# A minibinder at the strand edge of a thioesterase

The starting design was a 65-residue minibinder that laid its second strand alongside a strand of its target, a thioesterase superfamily protein from Oceanithermus. Nothing described here was made or assayed; both the structures and the effects on binding are predictions.

Target: MSPVDPLAEFPIVVEVDVRYRDLDTFNHVNNAVYLTYFEQARVAYFAELGWTSRDDSVVVARAEVNYRRAIVLGQKVRVGCRVARFGNKSYTMEYLVLADGEPAADGVTVQAYVAGGRGAPLPDELKQRILAVEARVGRKPA

Starting design: MKLVNENGYPLYQVLVYEYPDDGSGYPPRLIVYNVYKEDLEKLLKEIREEVKKMKRYRIEVVRLN

Modelled complex:
Amino acid sequence: MSPVDPLAEFPIVVEVDVRYRDLDTFNHVNNAVYLTYFEQARVAYFAELGWTSRDDSVVVARAEVNYRRAIVLGQKVRVGCRVARFGNKSYTMEYLVLADGEPAADGVTVQAYVAGGRGAPLPDELKQRILAVEARVGRKPA
Amino acid sequence: MKLVNENGYPLYQVLVYEYPDDGSGYPPRLIVYNVYKEDLEKLLKEIREEVKKMKRYRIEVVRLN
């Protein structure tokens, strides 16, 4: 682990394009748009799980964004995404957003597992797949 | 990844913006909940207690379907 790489402990890292349409009237990325950056990382994470769904889904029940500095057009944005802990029917992911290498935001999302149109316990297989992804960077979710 | 339900039950998004009290344009924190109508009032009561810790905030409630 390198102390100069804040994303070293994140098994999934994506680069995100800042679009002109992302900006508010002060030429900064709009607050809610950070959630779409988290989503891009979460989609990449989920793709690594290889989870094929027909009668189930994973939905975001809660999201939190903590802003540290504004992001402007032209910055190189990277988002790290990892799973922090399991609940019975949910799991919590953590995110770190770097703009030009500097922390710009962090946050969490709580994903609820839904099967048959209602909340359901996380399948053991889904948990095992998440554990495998986190192990790539030496992590074990709580 | 899907939102909680697309099939006709009223689904609400509640957004809580916490702002710095110095008047700066940076909202330091945004929290978003996706909740069915039946849980909305309980959630709003909990949110009202949490925002008492904040000096400046905005709460938006948006119906998603």

Backbone hydrogen bonds joined binder Leu30, Val32 and Asn34 to target Val65, Ala63 and Ala61, respectively. Binder Ile31 rested on target Arg62 and Glu64, with binder Tyr33 also against Arg62. Binder Arg29 formed a salt bridge with target Glu64 and touched Asn66, but lay near the like charge of Arg62. From the binder's loops, Pro27 met target Asn31 and Tyr67, and Met1 met target Val60.

Each step introduced mutations into the parent sequence, meaning the best binder so far, and was judged against it.

## 1. Binder positions 4, 30 and 32

Val4Thr, Leu30Met and Val32Gly weakened the modelled interaction and were dropped. No reliable pose emerged. In the parent, Val4 only grazed target Val59, whereas Leu30 and Val32 belonged to the strand pairing, with Leu30 also against target Tyr67. Glycine can make the same backbone bonds as valine, but its flexibility may have loosened the strand.

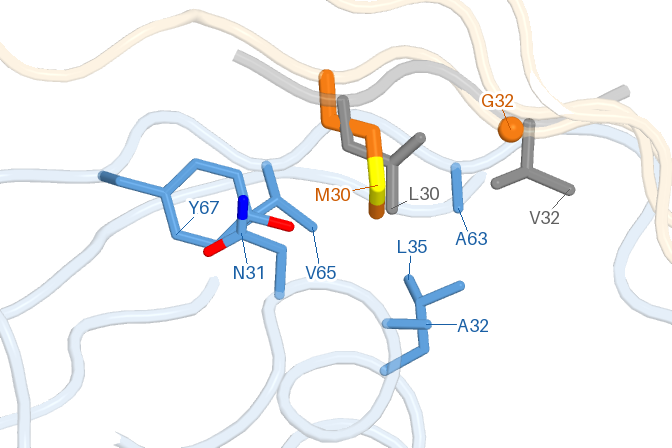
Leu30Met and Val32Gly near target Ala63, Val65 and Tyr67, with old side chains gray, new ones orange and target residues blue. Only one of the repeated predictions is pictured each time, with dashes for its possible hydrogen bonds; the text follows the consensus of the predictions, so the two can differ.

## 2. Binder positions 1, 4 and 31

With Met1Ala, Val4Met and Ile31Phe, the modelled interaction was again weaker, so the parent stayed. The binder's placement became uncertain. Alanine offers less surface than Met1 had laid on target Val60, and a rigid phenyl ring might not fit where Ile31 had lain across target Arg62 and Glu64.

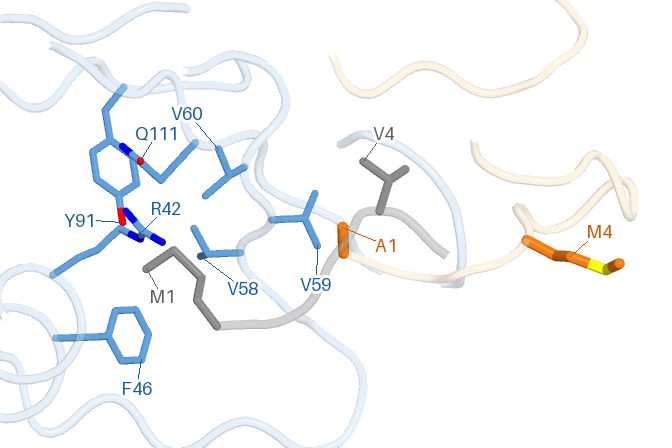
Met1Ala and Val4Met near target Val59 and Val60, with the variant laid onto the parent's pose.

## 3. Binder positions 26, 31 and 33

Tyr26Phe, Ile31Tyr and Tyr33Leu gave a weaker modelled interaction and were discarded. Tyr26 had no stable contact to lose, but Ile31 and Tyr33 had both leaned on target Arg62. Rearranging the aromatic and aliphatic groups around that arginine may have spoiled the fit, although no dependable pose was available to show it.

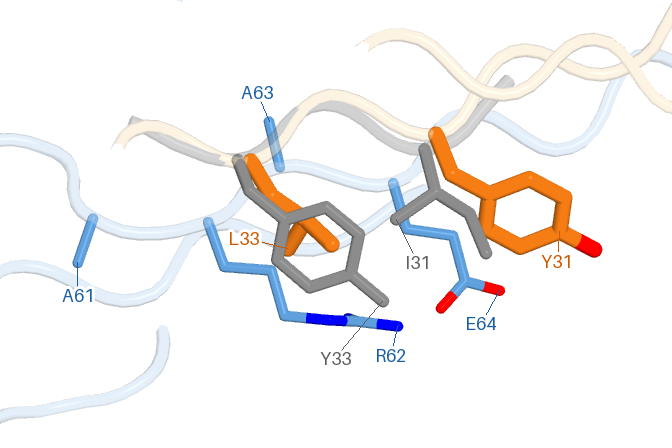
Ile31Tyr and Tyr33Leu near target Arg62 and Glu64, with the variant superimposed on the parent's pose.

## 4. Binder positions 30 and 33

The modelled interaction weakened with Leu30His and Tyr33Lys, and neither was kept. The complex could not be predicted with confidence. Histidine brought polarity where leucine had touched target Tyr67, and lysine put a positive charge where tyrosine had met target Arg62. Either could have contributed.

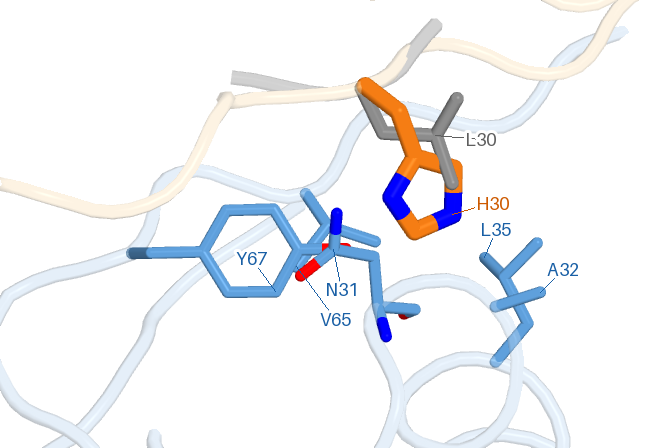
Leu30His near target Leu35, Val65 and Tyr67, with the variant placed in the parent's pose.

## 5. Binder positions 1 and 27

Met1Leu and Pro27Val left the modelled interaction essentially unchanged, and the parent was retained. Leu1 only brushed target Val60, and Val27 lacked proline's contacts with target Asn31 and Tyr67. The pose shifted: binder Leu30 lost its backbone bond to target Val65, while binder Arg29 gained one to target Tyr67. Arg29 also gave up both its salt bridge and its unfavorable closeness to target Arg62. Gains and losses apparently cancelled.

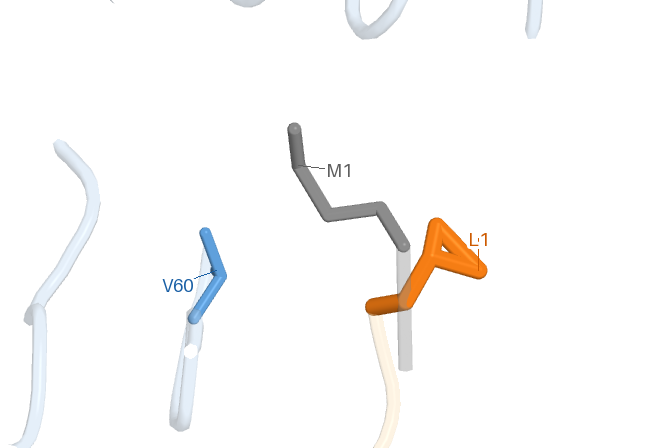
Met1Leu beside target Val60, with the old binder laid onto the new pose.

## 6. Binder positions 3 and 27

Leu3Val and Pro27Glu strengthened the modelled interaction, and this variant became the parent sequence. Glu27 kept the packing against target Asn31 and Tyr67 and added a hydrogen bond to Asn31, which proline's side chain cannot make. Position 3 remained peripheral, skimming target Gly117 instead of Val59. The new bond may have helped, but the pose also moved, taking binder Ile31 off target Glu64.

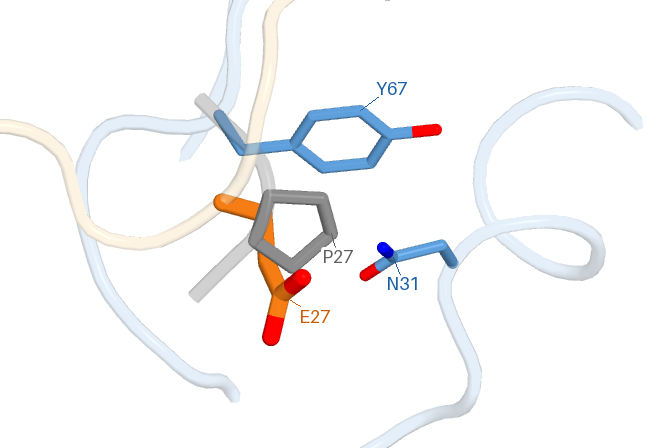
Pro27Glu beside target Asn31 and Tyr67.

## 7. Binder positions 2, 29 and 33

A much weaker modelled interaction followed Lys2Glu, Arg29Gln and Tyr33His, which were rejected. No trustworthy pose remained. Lys2 had made no lasting contact, but neutral glutamine could not replace Arg29's salt bridge with target Glu64, and histidine offered target Arg62 a smaller ring. Any relief from repulsion between Arg29 and target Arg62 was apparently outweighed.

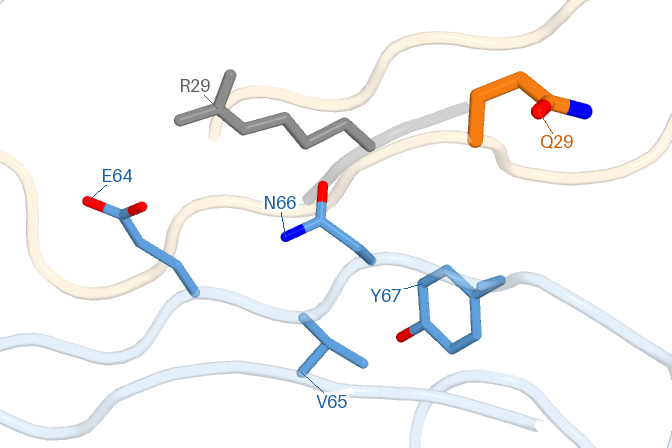
Arg29Gln near target Glu64 and Asn66.

## 8. Binder positions 27, 29 and 31

Glu27Arg, Arg29Val and Ile31Asn made the modelled interaction weaker and were not carried forward. The binding position was again unresolved. The mutations reversed the charge beside target Asn31, removed the salt-bridge partner of target Glu64, and replaced a hydrophobic contact on target Arg62 with a polar group. Their effects could not be separated.

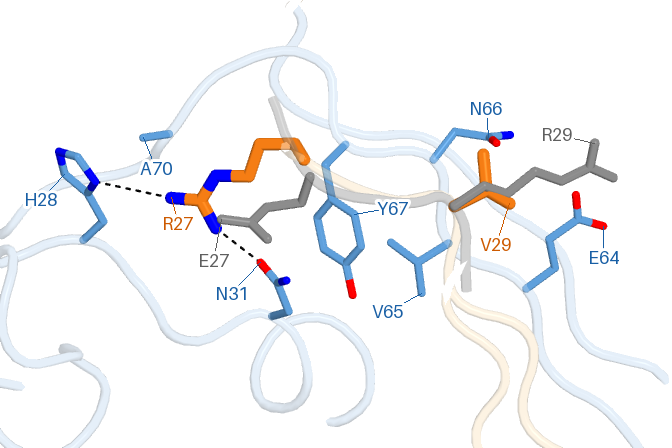
Glu27Arg and Arg29Val near target Asn31, Glu64, Asn66 and Tyr67.

## 9. Binder positions 28, 34 and 38

Pro28Thr, Asn34Thr and Glu38Asp made the modelled interaction much stronger, and all three entered the parent sequence. Pro28 had scarcely reached target Tyr67, whereas Thr28 formed a backbone hydrogen bond with it. Unlike proline, threonine has a backbone NH, and its branched side chain suits strands.

Thr34 kept the backbone bond to target Ala61 but lost asparagine's bond to the backbone of target Val60. Binder Ile31 returned to target Glu64, and position 38, in the helix, stayed clear of the target. The extended strand pairing was a plausible source of the gain, though Pro28Thr was never tried alone.

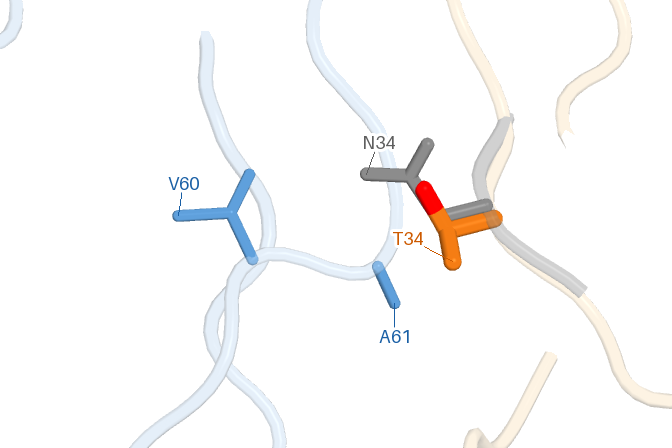
Asn34Thr beside target Val60 and Ala61.

## 10. Binder positions 4, 29 and 30

Val4Ile, Arg29Asn and Leu30Val weakened the modelled interaction, leaving the parent in place. Ile4 made only glancing contacts, and Val30 retained its backbone bond while packing against target Val65 and Tyr67. The clearest loss was at Asn29: shorter and uncharged, it still touched target Asn66 but no longer reached Glu64. The missing salt bridge was the likeliest explanation.

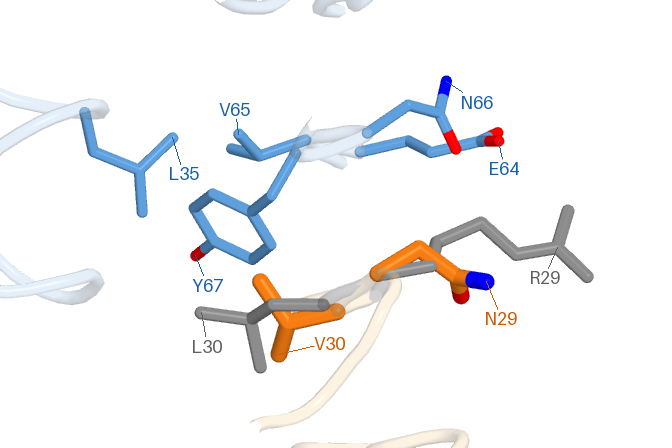
Leu30Val and Arg29Asn near target Glu64, Val65, Asn66 and Tyr67.

## 11. Binder positions 26, 27 and 33

The modelled interaction was weaker with Tyr26Phe, Glu27His and Tyr33Phe, so they were set aside. Binder Phe26 still touched the target's own Phe26 but, lacking a hydroxyl, lost a hydrogen bond to target Asp24. Binder Phe33 stayed against target Arg62. His27 kept the loop's packing and made a hydrogen bond to target Asn31, which Glu27 no longer did in this parent. That bond was evidently not enough to offset the other changes.

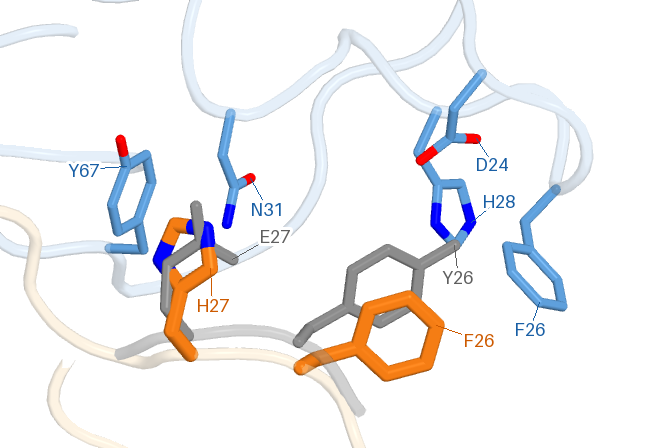
Glu27His and Tyr26Phe near target Asp24, Phe26, Asn31 and Tyr67.

## 12. Binder positions 27, 31 and 34

Glu27Leu, Ile31Lys and Thr34Phe sharply weakened the modelled interaction and were abandoned. Leu27 preserved the contacts with target Asn31 and Tyr67, and Phe34 kept its backbone bond to target Ala61 while adding packing there. Lys31, however, touched target Glu64 without forming a salt bridge and lost contact with target Arg62. Repulsion between those two positive side chains may have contributed.

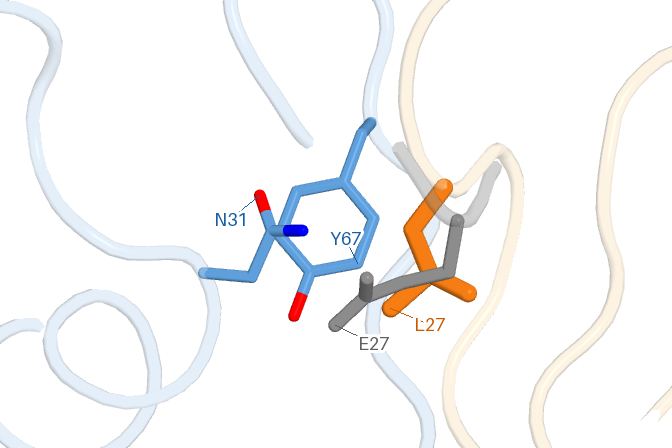
Glu27Leu beside target Asn31 and Tyr67.

## 13. Binder positions 9, 16 and 27

With Tyr9Leu, Val16Ile and Glu27Val, the modelled interaction grew stronger, giving a new parent sequence. Positions 9 and 16 had no persistent target contact before or after. Val27 packed against target Asn31 and Tyr67 as glutamate had, something valine had not done in step 5, so its fit seemed to depend on context.

The pose shifted, and target Arg62 gained a hydrogen bond from binder Tyr33 and a salt bridge with Glu50 in the binder's helix. The benefit may therefore have been indirect.

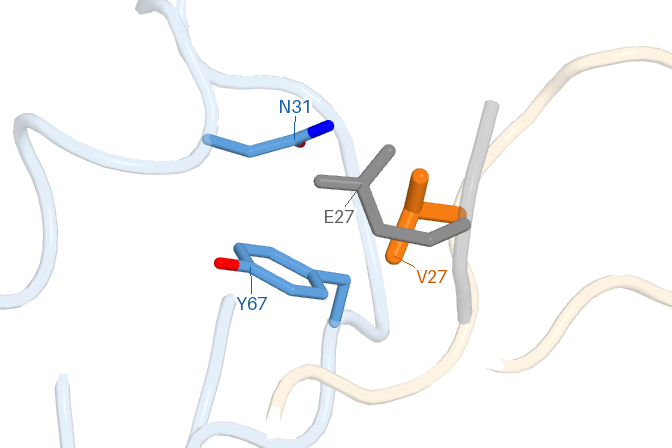
Glu27Val beside target Asn31 and Tyr67.

## 14. Binder positions 30 and 33

Leu30Ile and Tyr33Ile left the modelled interaction far weaker and were not adopted. Ile30 made the same contacts as leucine, with target Val65 and Tyr67. Ile33 still touched target Arg62 but had no hydroxyl for a hydrogen bond, and binder Ile31 lost contact with that arginine. Poorer engagement of Arg62 could explain the result, though a subtler cost of Ile30 remained possible.

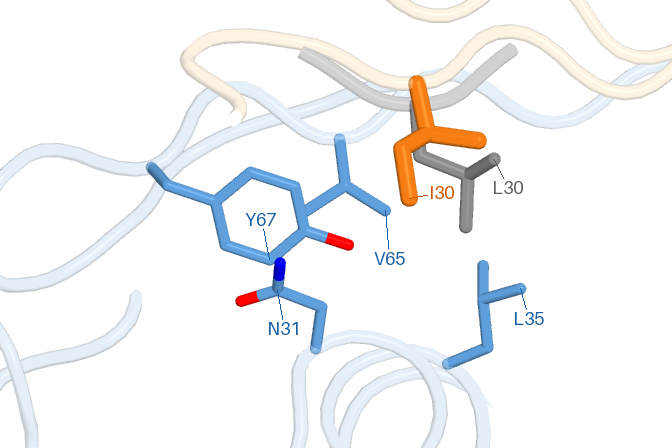
Leu30Ile near target Leu35, Val65 and Tyr67.

## 15. Binder positions 9, 25 and 28

The modelled interaction became much weaker with Leu9Phe, Gly25Asp and Thr28Leu, and the parent stood. No convincing pose was found. Leu9 and Gly25 had not held the target, and leucine could in principle keep Thr28's backbone bond to target Tyr67, so the contacts offered no clear explanation. Losing glycine may have strained the loop leading into the strand.

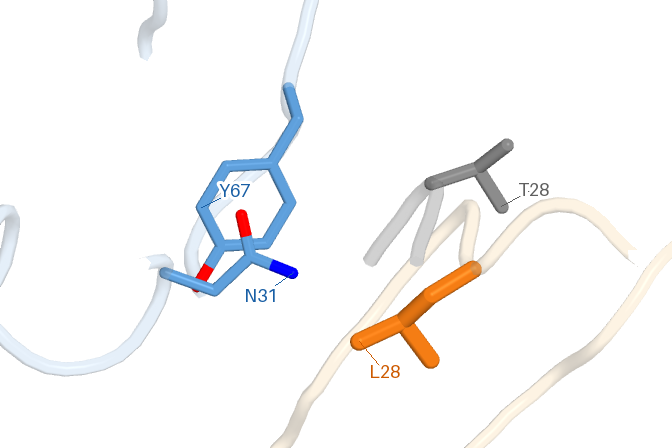
Thr28Leu near target Asn31 and Tyr67.

## 16. Binder positions 3, 30 and 31

Val3Ile, Leu30Ile and Ile31Glu greatly weakened the modelled interaction and were discarded. Ile3 gained packing on target Val59, and Ile30 preserved leucine's contacts. Glu31 formed a salt bridge with target Arg62 but sat close to the negative charge of target Glu64. The pose shifted and binder Glu50 lost its own bridge to Arg62, so the variant seemed to have swapped one ion pair for another while adding repulsion.

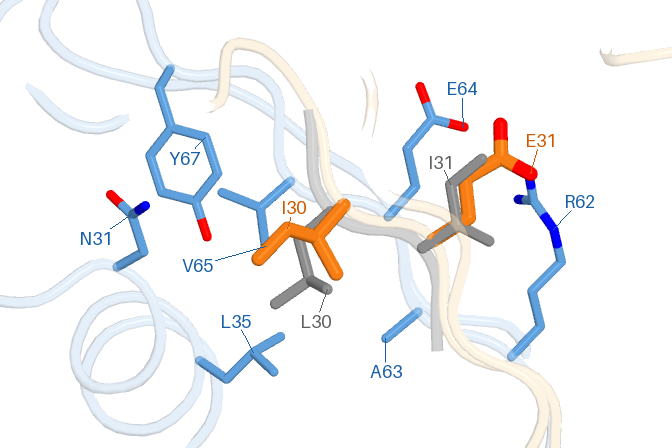
Leu30Ile and Ile31Glu near target Arg62, Glu64, Val65 and Tyr67.

## The best design and what the target favored

The best design came from step 13, and its modelled interaction was much stronger than the starting design's, with a confidently predicted interface. Relative to the start, it carried Leu3Val, Tyr9Leu, Val16Ile, Pro27Val, Pro28Thr, Asn34Thr and Glu38Asp.

Final design: MKVVNENGLPLYQVLIYEYPDDGSGYVTRLIVYTVYKDDLEKLLKEIREEVKKMKRYRIEVVRLN

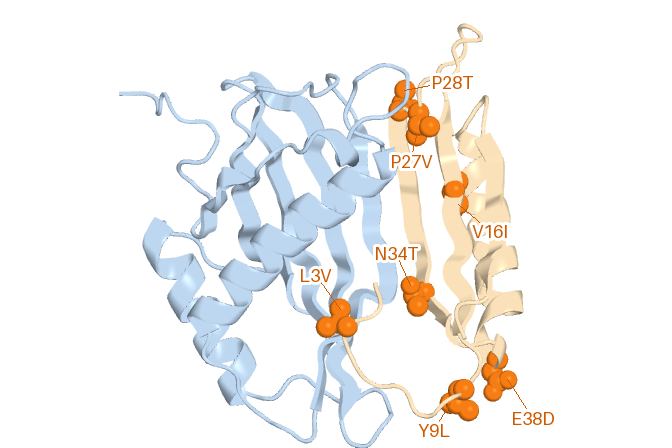
The whole final complex, with the target pale blue, the binder pale orange and side chains that differ from the start as orange spheres.

Because mutations came in groups, the preferences at single positions were inferences. The predictions favored a continuous strand, with binder Thr28, Leu30, Val32 and Thr34 bonded through their backbones to target Tyr67, Val65, Ala63 and Ala61. Strand-forming residues suited these positions, with leucine preferred at 30 against target Tyr67. Proline at 28 and glycine at 32 appeared best avoided.

The intervening side chains had to suit the opposite charges of target Arg62 and Glu64. The predictions favored binder Arg29 for a salt bridge to target Glu64, and binder Tyr33 and Glu50 for polar contacts with target Arg62. Between the two charges, neutral, aliphatic binder Ile31 fared best, and variants with an aromatic, polar or charged residue there all had weaker modelled interactions.

At the margins, binder position 27 could pack on target Asn31 and Tyr67 with several kinds of side chain, while binder Val4 supplied a small hydrophobic contact with target Val59. Above all, the predictions favored keeping the strand paired and both target charges matched, without placing a like charge beside either.